Side-chain replacements in a minibinder against a Burkholderia cupin domain-containing protein

Target, a cupin domain-containing protein from Burkholderia: MKLGLNESLARLDDEGTLFTTLFRHGTRDVELYRPRVEDGQTPHTRDEIDVITTGASRFVVDGRECGVAAGDTLFVPAHAAHRFVGFSDDFSTRVFFHGPEGGERARDA

Starting binder, 93 residues: GSEVLEKARRVLKGVSEETLRKIAELIEKLGNPRIRAAFEEVDGTVKSLQKYLDVLVDEIQRAREEGASEEEIEDLEELYRLIFNIAREKARQ

Here is the predicted structure of the unmutated complex.
Amino acid sequence: MKLGLNESLARLDDEGTLFTTLFRHGTRDVELYRPRVEDGQTPHTRDEIDVITTGASRFVVDGRECGVAAGDTLFVPAHAAHRFVGFSDDFSTRVFFHGPEGGERARDA
Amino acid sequence: GSEVLEKARRVLKGVSEETLRKIAELIEKLGNPRIRAAFEEVDGTVKSLQKYLDVLVDEIQRAREEGASEEEIEDLEELYRLIFNIAREKARQ
Repeated sequence: MKLGLNESLARLDDEGTLFTTLFRHGTRDVELYRPRVEDGQTPHTRDEIDVITTGASRFVVDGRECGVAAGDTLFVPAHAAHRFVGFSDDFSTRVFFHGPEGGERARDA
Repeated sequence: GSEVLEKARRVLKGVSEETLRKIAELIEKLGNPRIRAAFEEVDGTVKSLQKYLDVLVDEIQRAREEGASEEEIEDLEELYRLIFNIAREKARQ
């Protein structure tokens, strides 16, 4: 199965939505998200990977801020407060929720 | 007991009473006919919630462009965040 970016963005436009689930398998949820006006999200209960697909933004996680752009990958652990701020008009991100409620333990001690 | 709160309780299943009361309070405080009327079309589905979010996006943009009070814009943004998170949570079910 291929999740084409252009097809996924067209799906958001056709649906008139800010986010759409592209597929679900096991604990994994894959979504395309294009925030408008502000990123309204609150902490998620599972671990999250974001892959920025278009545009650029500032990204705030646990009070720390960095710049992100298309091609960047972000990891957001379960329950971490995070928000895209000042995103470009064409900003979009692929969001992968995975693993158990509460997140996974670190591999290395 | 407000009519908005009663509607919110009826259609937004699984949402805390505190959140339902805040949604109703914001809708009543804003006094915006478009926002109130659009809420009547919410049925608790992700689709209806995202349609409501689209109305809120338009109203936030209008308020910012027209120089509405900071309080009005903050109330709109809070309502947007509450509805956004309900929609995201339901989309994951």

The site combines target strands, which carry F19, Y33, F97 and the charged R24 and E31, with loops at G16 to L18 and R36 to T42. The binder meets it with helix 4 (including positions 50 to 64) and helix 5 (including 77 to 92). All structures and binding effects described here are predicted by computation, and none has been measured. Each candidate is built on and compared with the current lead, initially the starting binder.

1. A87M, in helix 5, is predicted to be severely damaging. The original alanine rests against target F19, and with methionine no reliable binding arrangement emerges. A plausible inference is that the aromatic ring leaves little room for a long side chain.

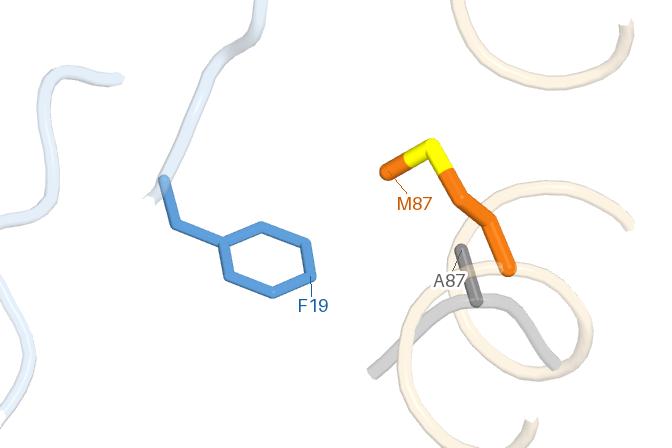
A87M beside target F19, with the old side chain in gray, the new in orange and target residues in blue. In every panel, a dashed line is a polar contact in that particular model; the text counts only contacts that most of the models share.

2. With A87F, predicted affinity is far lower. The binder again cannot be placed with confidence, so there are no new contacts to inspect. Aromatic rings can stack favorably, but a rigid phenyl group probably does not fit where alanine's methyl meets target F19.

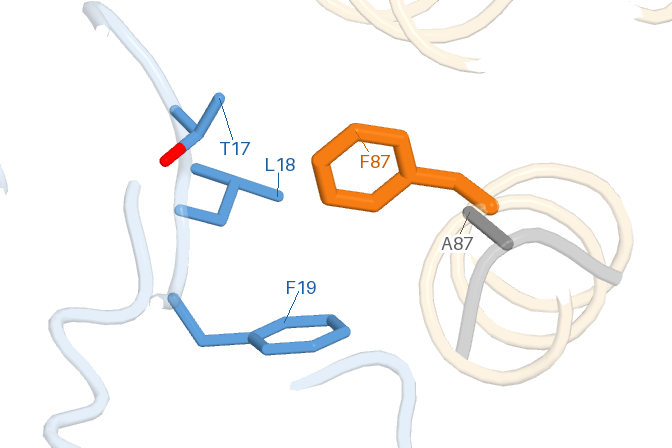
A87F with target T17, L18 and F19.

3. D54N, in helix 4, increases predicted affinity. Aspartate forms a salt bridge with target R36, whereas asparagine hydrogen-bonds to the backbone of target G16. The amide is similar in size but can donate a hydrogen bond, which may suit this loop better. Binder R81 loses its contact with target G40, and binder R92 its backbone bond to target R24, yet this candidate becomes the current lead.

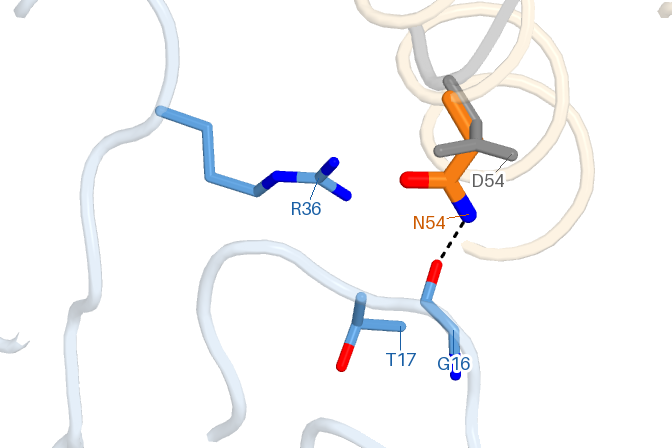
D54N with target G16, T17 and R36.

4. For Q50Y+N85T+R92N, predicted affinity decreases sharply. In the current lead, binder Q50 lies against target T17 and F19 and hydrogen-bonds to the backbone of L18 and F19. Binder N85 bonds to target G40 and T42, while binder R92 only grazes target T45. The candidate yields no dependable complex. Losing the glutamine's bonds is a possible cause, but the replacements cannot be judged separately.

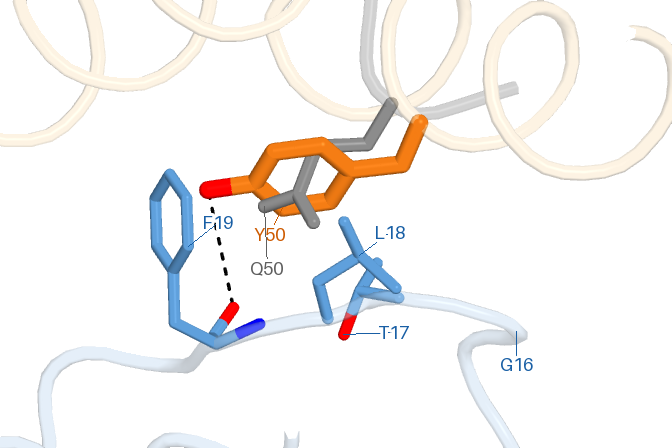
Q50Y with target G16, T17, L18 and F19.

5. N85Q is predicted to be tolerated, with essentially no change. Glutamine stays against target T42 but gives up asparagine's hydrogen bonds to that residue and to the G40 backbone. Those bonds apparently add little, perhaps because water can satisfy the same groups. The current lead keeps N85.

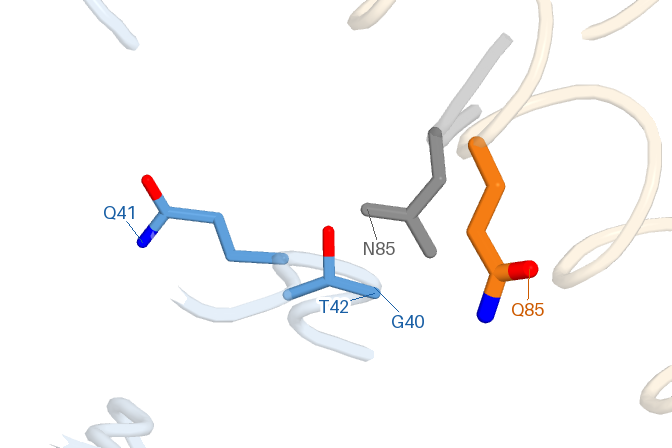
N85Q with target G40, Q41 and T42.

6. V57F lowers predicted affinity. Both side chains reach from helix 4 to target R36 and V37, so the ring gains no new partner. Meanwhile binder Q61 loses contact with target V37, binder Y80 its packing against target E38, and binder N85 its bond to the target T42 backbone. The extra bulk may disturb the fit along this loop.

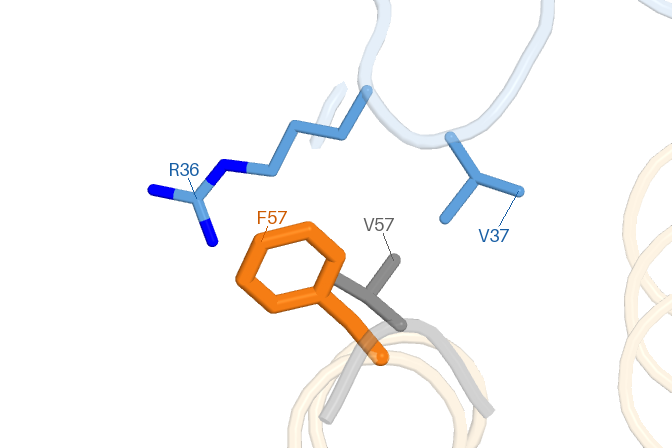
V57F with target R36 and V37.

7. A87L+R88K+R92D is predicted to be damaging. Leucine sits against target F19, and lysine preserves arginine's contact with F19 and its salt bridge to target E31. Aspartate, however, brings a negative charge near E31, and binder Q50 loses its hold on target L18 and F19. Repulsion or crowding around F19 could each contribute.

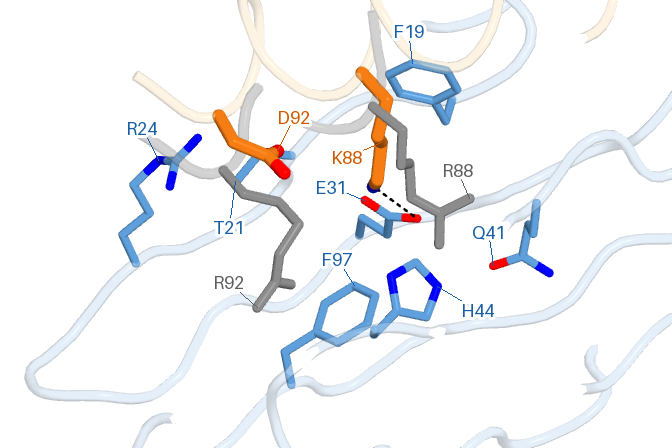
R88K and R92D with target residues including F19, R24, E31 and F97.

8. Predicted affinity is about the same with R92S. A marginal contact with target T45 gives way to equally faint ones with R24, D29 and R46, and binder R88 now reaches target F97. The arginine at 92 seems to contribute little, but serine offers no clear gain and is not kept.

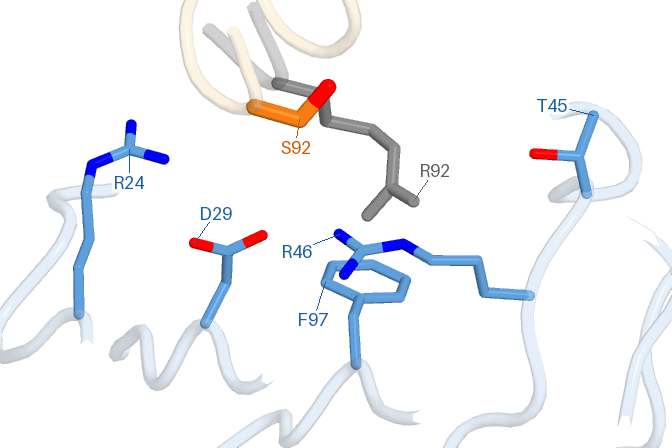
R92S with target R24, D29, T45, R46 and F97.

9. R92Q is predicted to be advantageous. Where arginine merely brushes target T45, glutamine settles against D29 and F97 and hydrogen-bonds to R46. A neutral amide with more reach than serine plausibly suits this patch of mixed charge. Nearby, the backbone bond to target R24 passes from binder A91 to Q93. The current lead now carries D54N+R92Q.

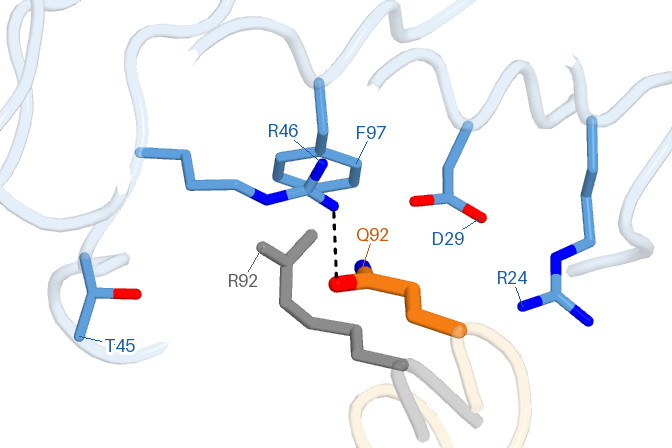
R92Q with target R24, D29, T45, R46 and F97.

10. With A91Q, predicted affinity decreases. Alanine makes only light contact, while glutamine lies against target F19 and T21 and hydrogen-bonds to T21. However, neighboring binder Q92 loses its contact with target D29 and its bond to R46, and binder A87 leaves target F19. The new interactions appear to be worth less than those they displace.

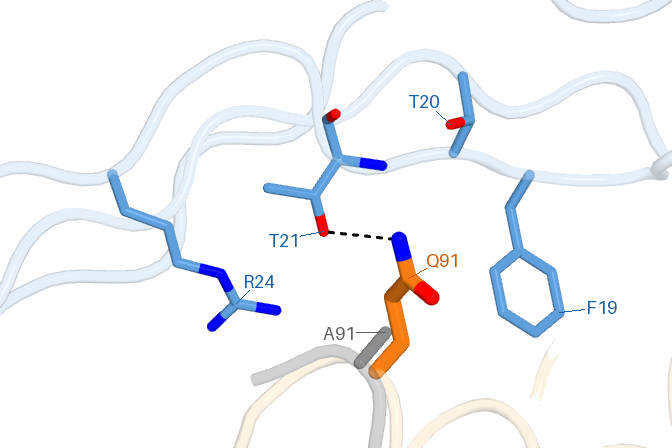
A91Q with target F19, T20, T21 and R24.

11. F84S gives a much lower predicted affinity. The phenyl ring on helix 5 nestles among target F19, Y33, G40 and Q41, whereas serine offers just a hydrogen bond to the G40 backbone. Binder Q61 and R64 also lose their contacts with target V37. A small polar group probably cannot make up for the nonpolar surface that the ring buries.

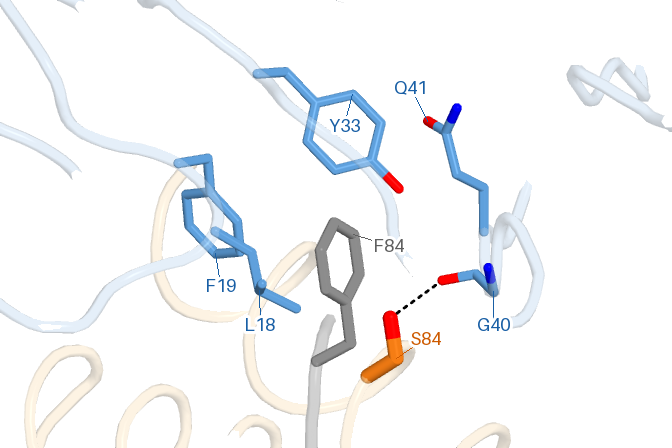
F84S with target L18, F19, Y33, G40 and Q41.

12. Q50I+V57K+N85H is predicted to be highly damaging. No trustworthy complex results, so only the old contacts can guide interpretation. Isoleucine's side chain cannot reproduce glutamine's bonds to the target L18 and F19 backbone, lysine adds a charge where valine meets target R36, and histidine changes the group facing target T42. Their individual shares are unknown.

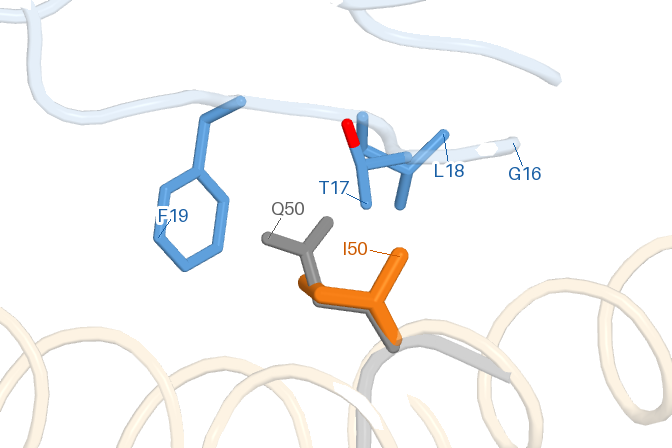
Q50I laid onto the earlier design's pose, with target G16, T17, L18 and F19.

13. For V57L+Q61R+N85S, predicted affinity increases greatly. Leucine keeps valine's contacts with target R36 and V37 and extends to L18 and E38. Arginine at 61 still touches target V37, though near the like-charged R36, and serine gives up the hydrogen bonds at 85. Target R36 gains hydrogen bonds from binder N54 and a salt bridge with binder D58, while binder R81 loses its bridge to target E38. Fuller packing by leucine is a reasonable explanation, but no candidate isolates V57L. All three replacements join the current lead.

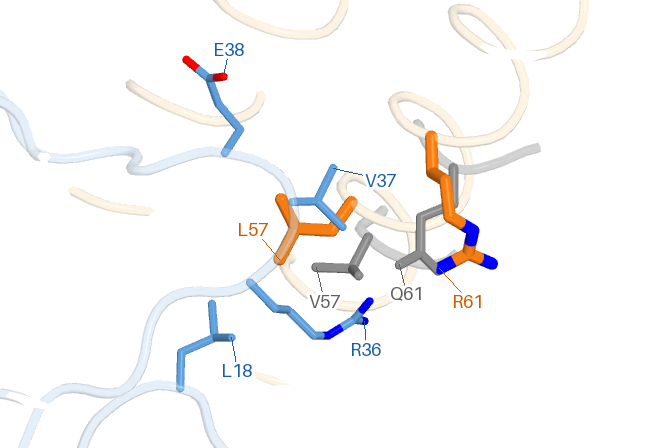
V57L and Q61R with target L18, R36, V37 and E38.

14. R81Q leaves predicted affinity essentially unchanged. Glutamine touches target G40 and T42 as arginine does, without placing a positive charge near target R83. Any relief may be offset by losses elsewhere, including the contact of binder L57 with target E38. The current lead retains R81.

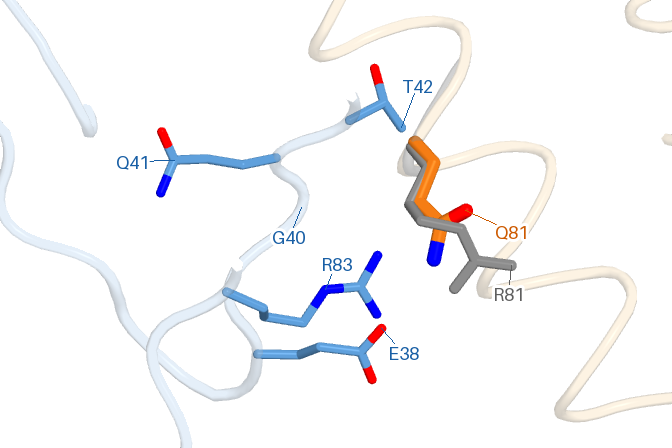
R81Q with target E38, G40, Q41, T42 and R83.

15. With K47R+Q50N+L57R, predicted affinity is far lower. The binding arrangement becomes uncertain. Binder K47 scarcely reaches target E15, so the other positions are likelier causes: asparagine may be too short for glutamine's backbone bonds, and arginine at 57 puts a charge where leucine meets target L18, R36 and V37. Neither idea is tested alone.

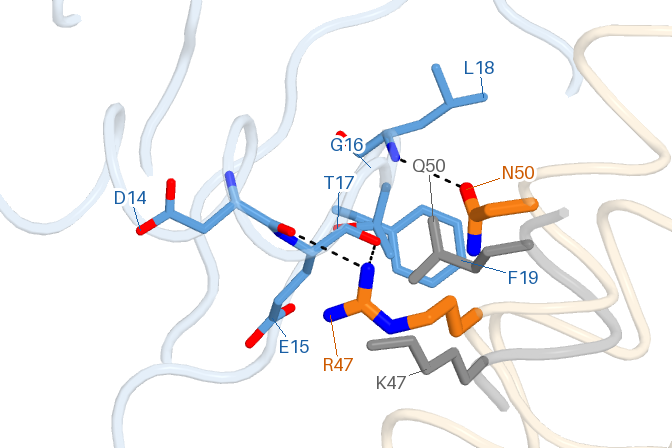
Q50N and K47R with target residues D14 through F19.

16. L57W causes a large decrease in predicted affinity. Tryptophan touches target R36 and V37 but loses leucine's contacts with L18 and E38. Target R36 also loses its bonds to binder N54 and D58. As with phenylalanine, a broad, rigid ring seems a poor shape for this position.

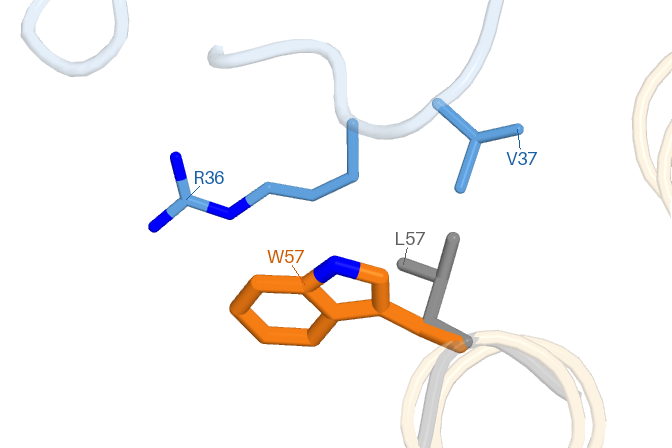
L57W with target R36 and V37, the old binder laid onto the new pose.

17. L57E is predicted to be strongly damaging. Glutamate still contacts target L18 and V37 and forms a salt bridge with R36, but binder D58 loses its own bridge to that arginine. The ion pair thus replaces an existing one, and holding a carboxylate against nonpolar side chains probably carries a cost in lost hydration.

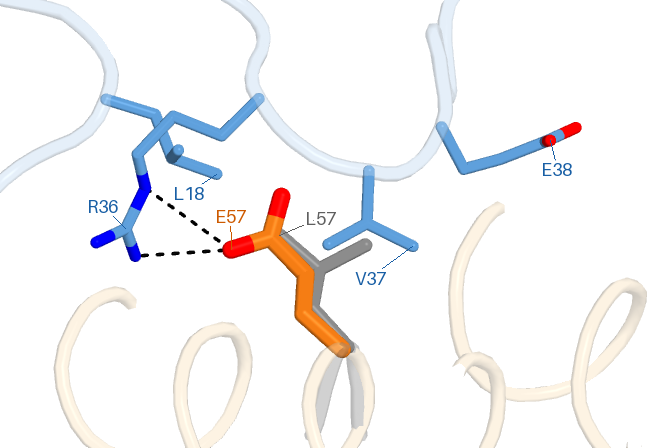
L57E with target L18, R36, V37 and E38.

18. S85K is predicted to be tolerated, without appreciable gain or loss. Serine skims target T42, and lysine makes similarly slight contact with T42 and P43. Together with N85Q, this suggests a permissive position. The current lead keeps serine.

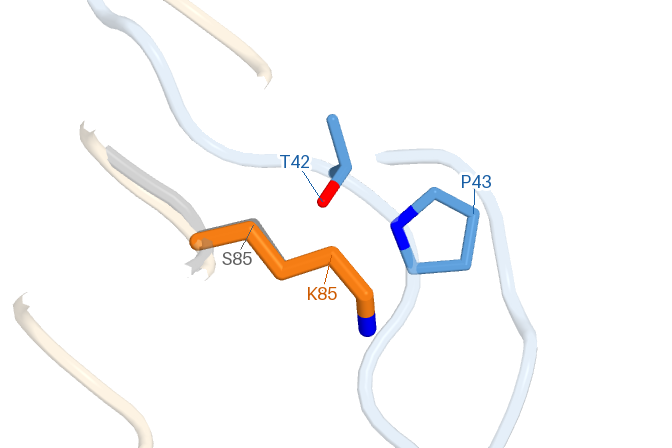
S85K with target T42 and P43.

The best design overall is candidate 13, which carries D54N+V57L+Q61R+N85S+R92Q. Its predicted affinity is far higher than that of the starting binder, and its interface is modelled with confidence.

Final sequence: GSEVLEKARRVLKGVSEETLRKIAELIEKLGNPRIRAAFEEVDGTVKSLQKYLNVLLDEIRRAREEGASEEEIEDLEELYRLIFSIAREKAQQ

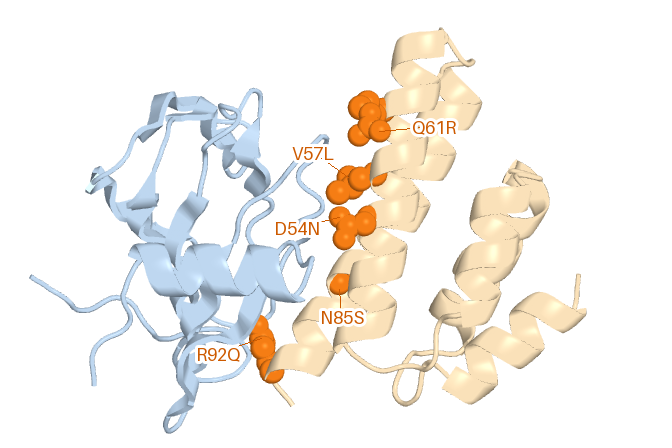
The whole final complex, with the target in pale blue, the binder in pale orange and side chains that differ from the start as orange spheres.

On binder helix 4, the predictions favor a medium-sized aliphatic side chain at 57, with leucine spanning target L18 and the R36 to E38 loop. Aromatic rings and glutamate fare worse there. Asparagine is preferred to aspartate at 54, where it bonds to the target G16 backbone and, alongside binder D58, engages target R36. Glutamine at 50 appears worth keeping for its bonds to the target L18 and F19 backbone, although it is only ever replaced in combination.

On helix 5, the predictions favor phenylalanine at 84 against target F19 and Y33, and a neutral amide at 92 long enough to reach target R46. Binder Y80 and R88 add a bond to the target E38 backbone and a salt bridge to target E31, respectively, though neither is tested alone. Positions 81 and 85 accept the polar alternatives tried singly. The changes to avoid are enlarging the alanines at 87 and 91, removing the ring at 84, and adding a polar contact at the expense of interactions that its neighbors already make.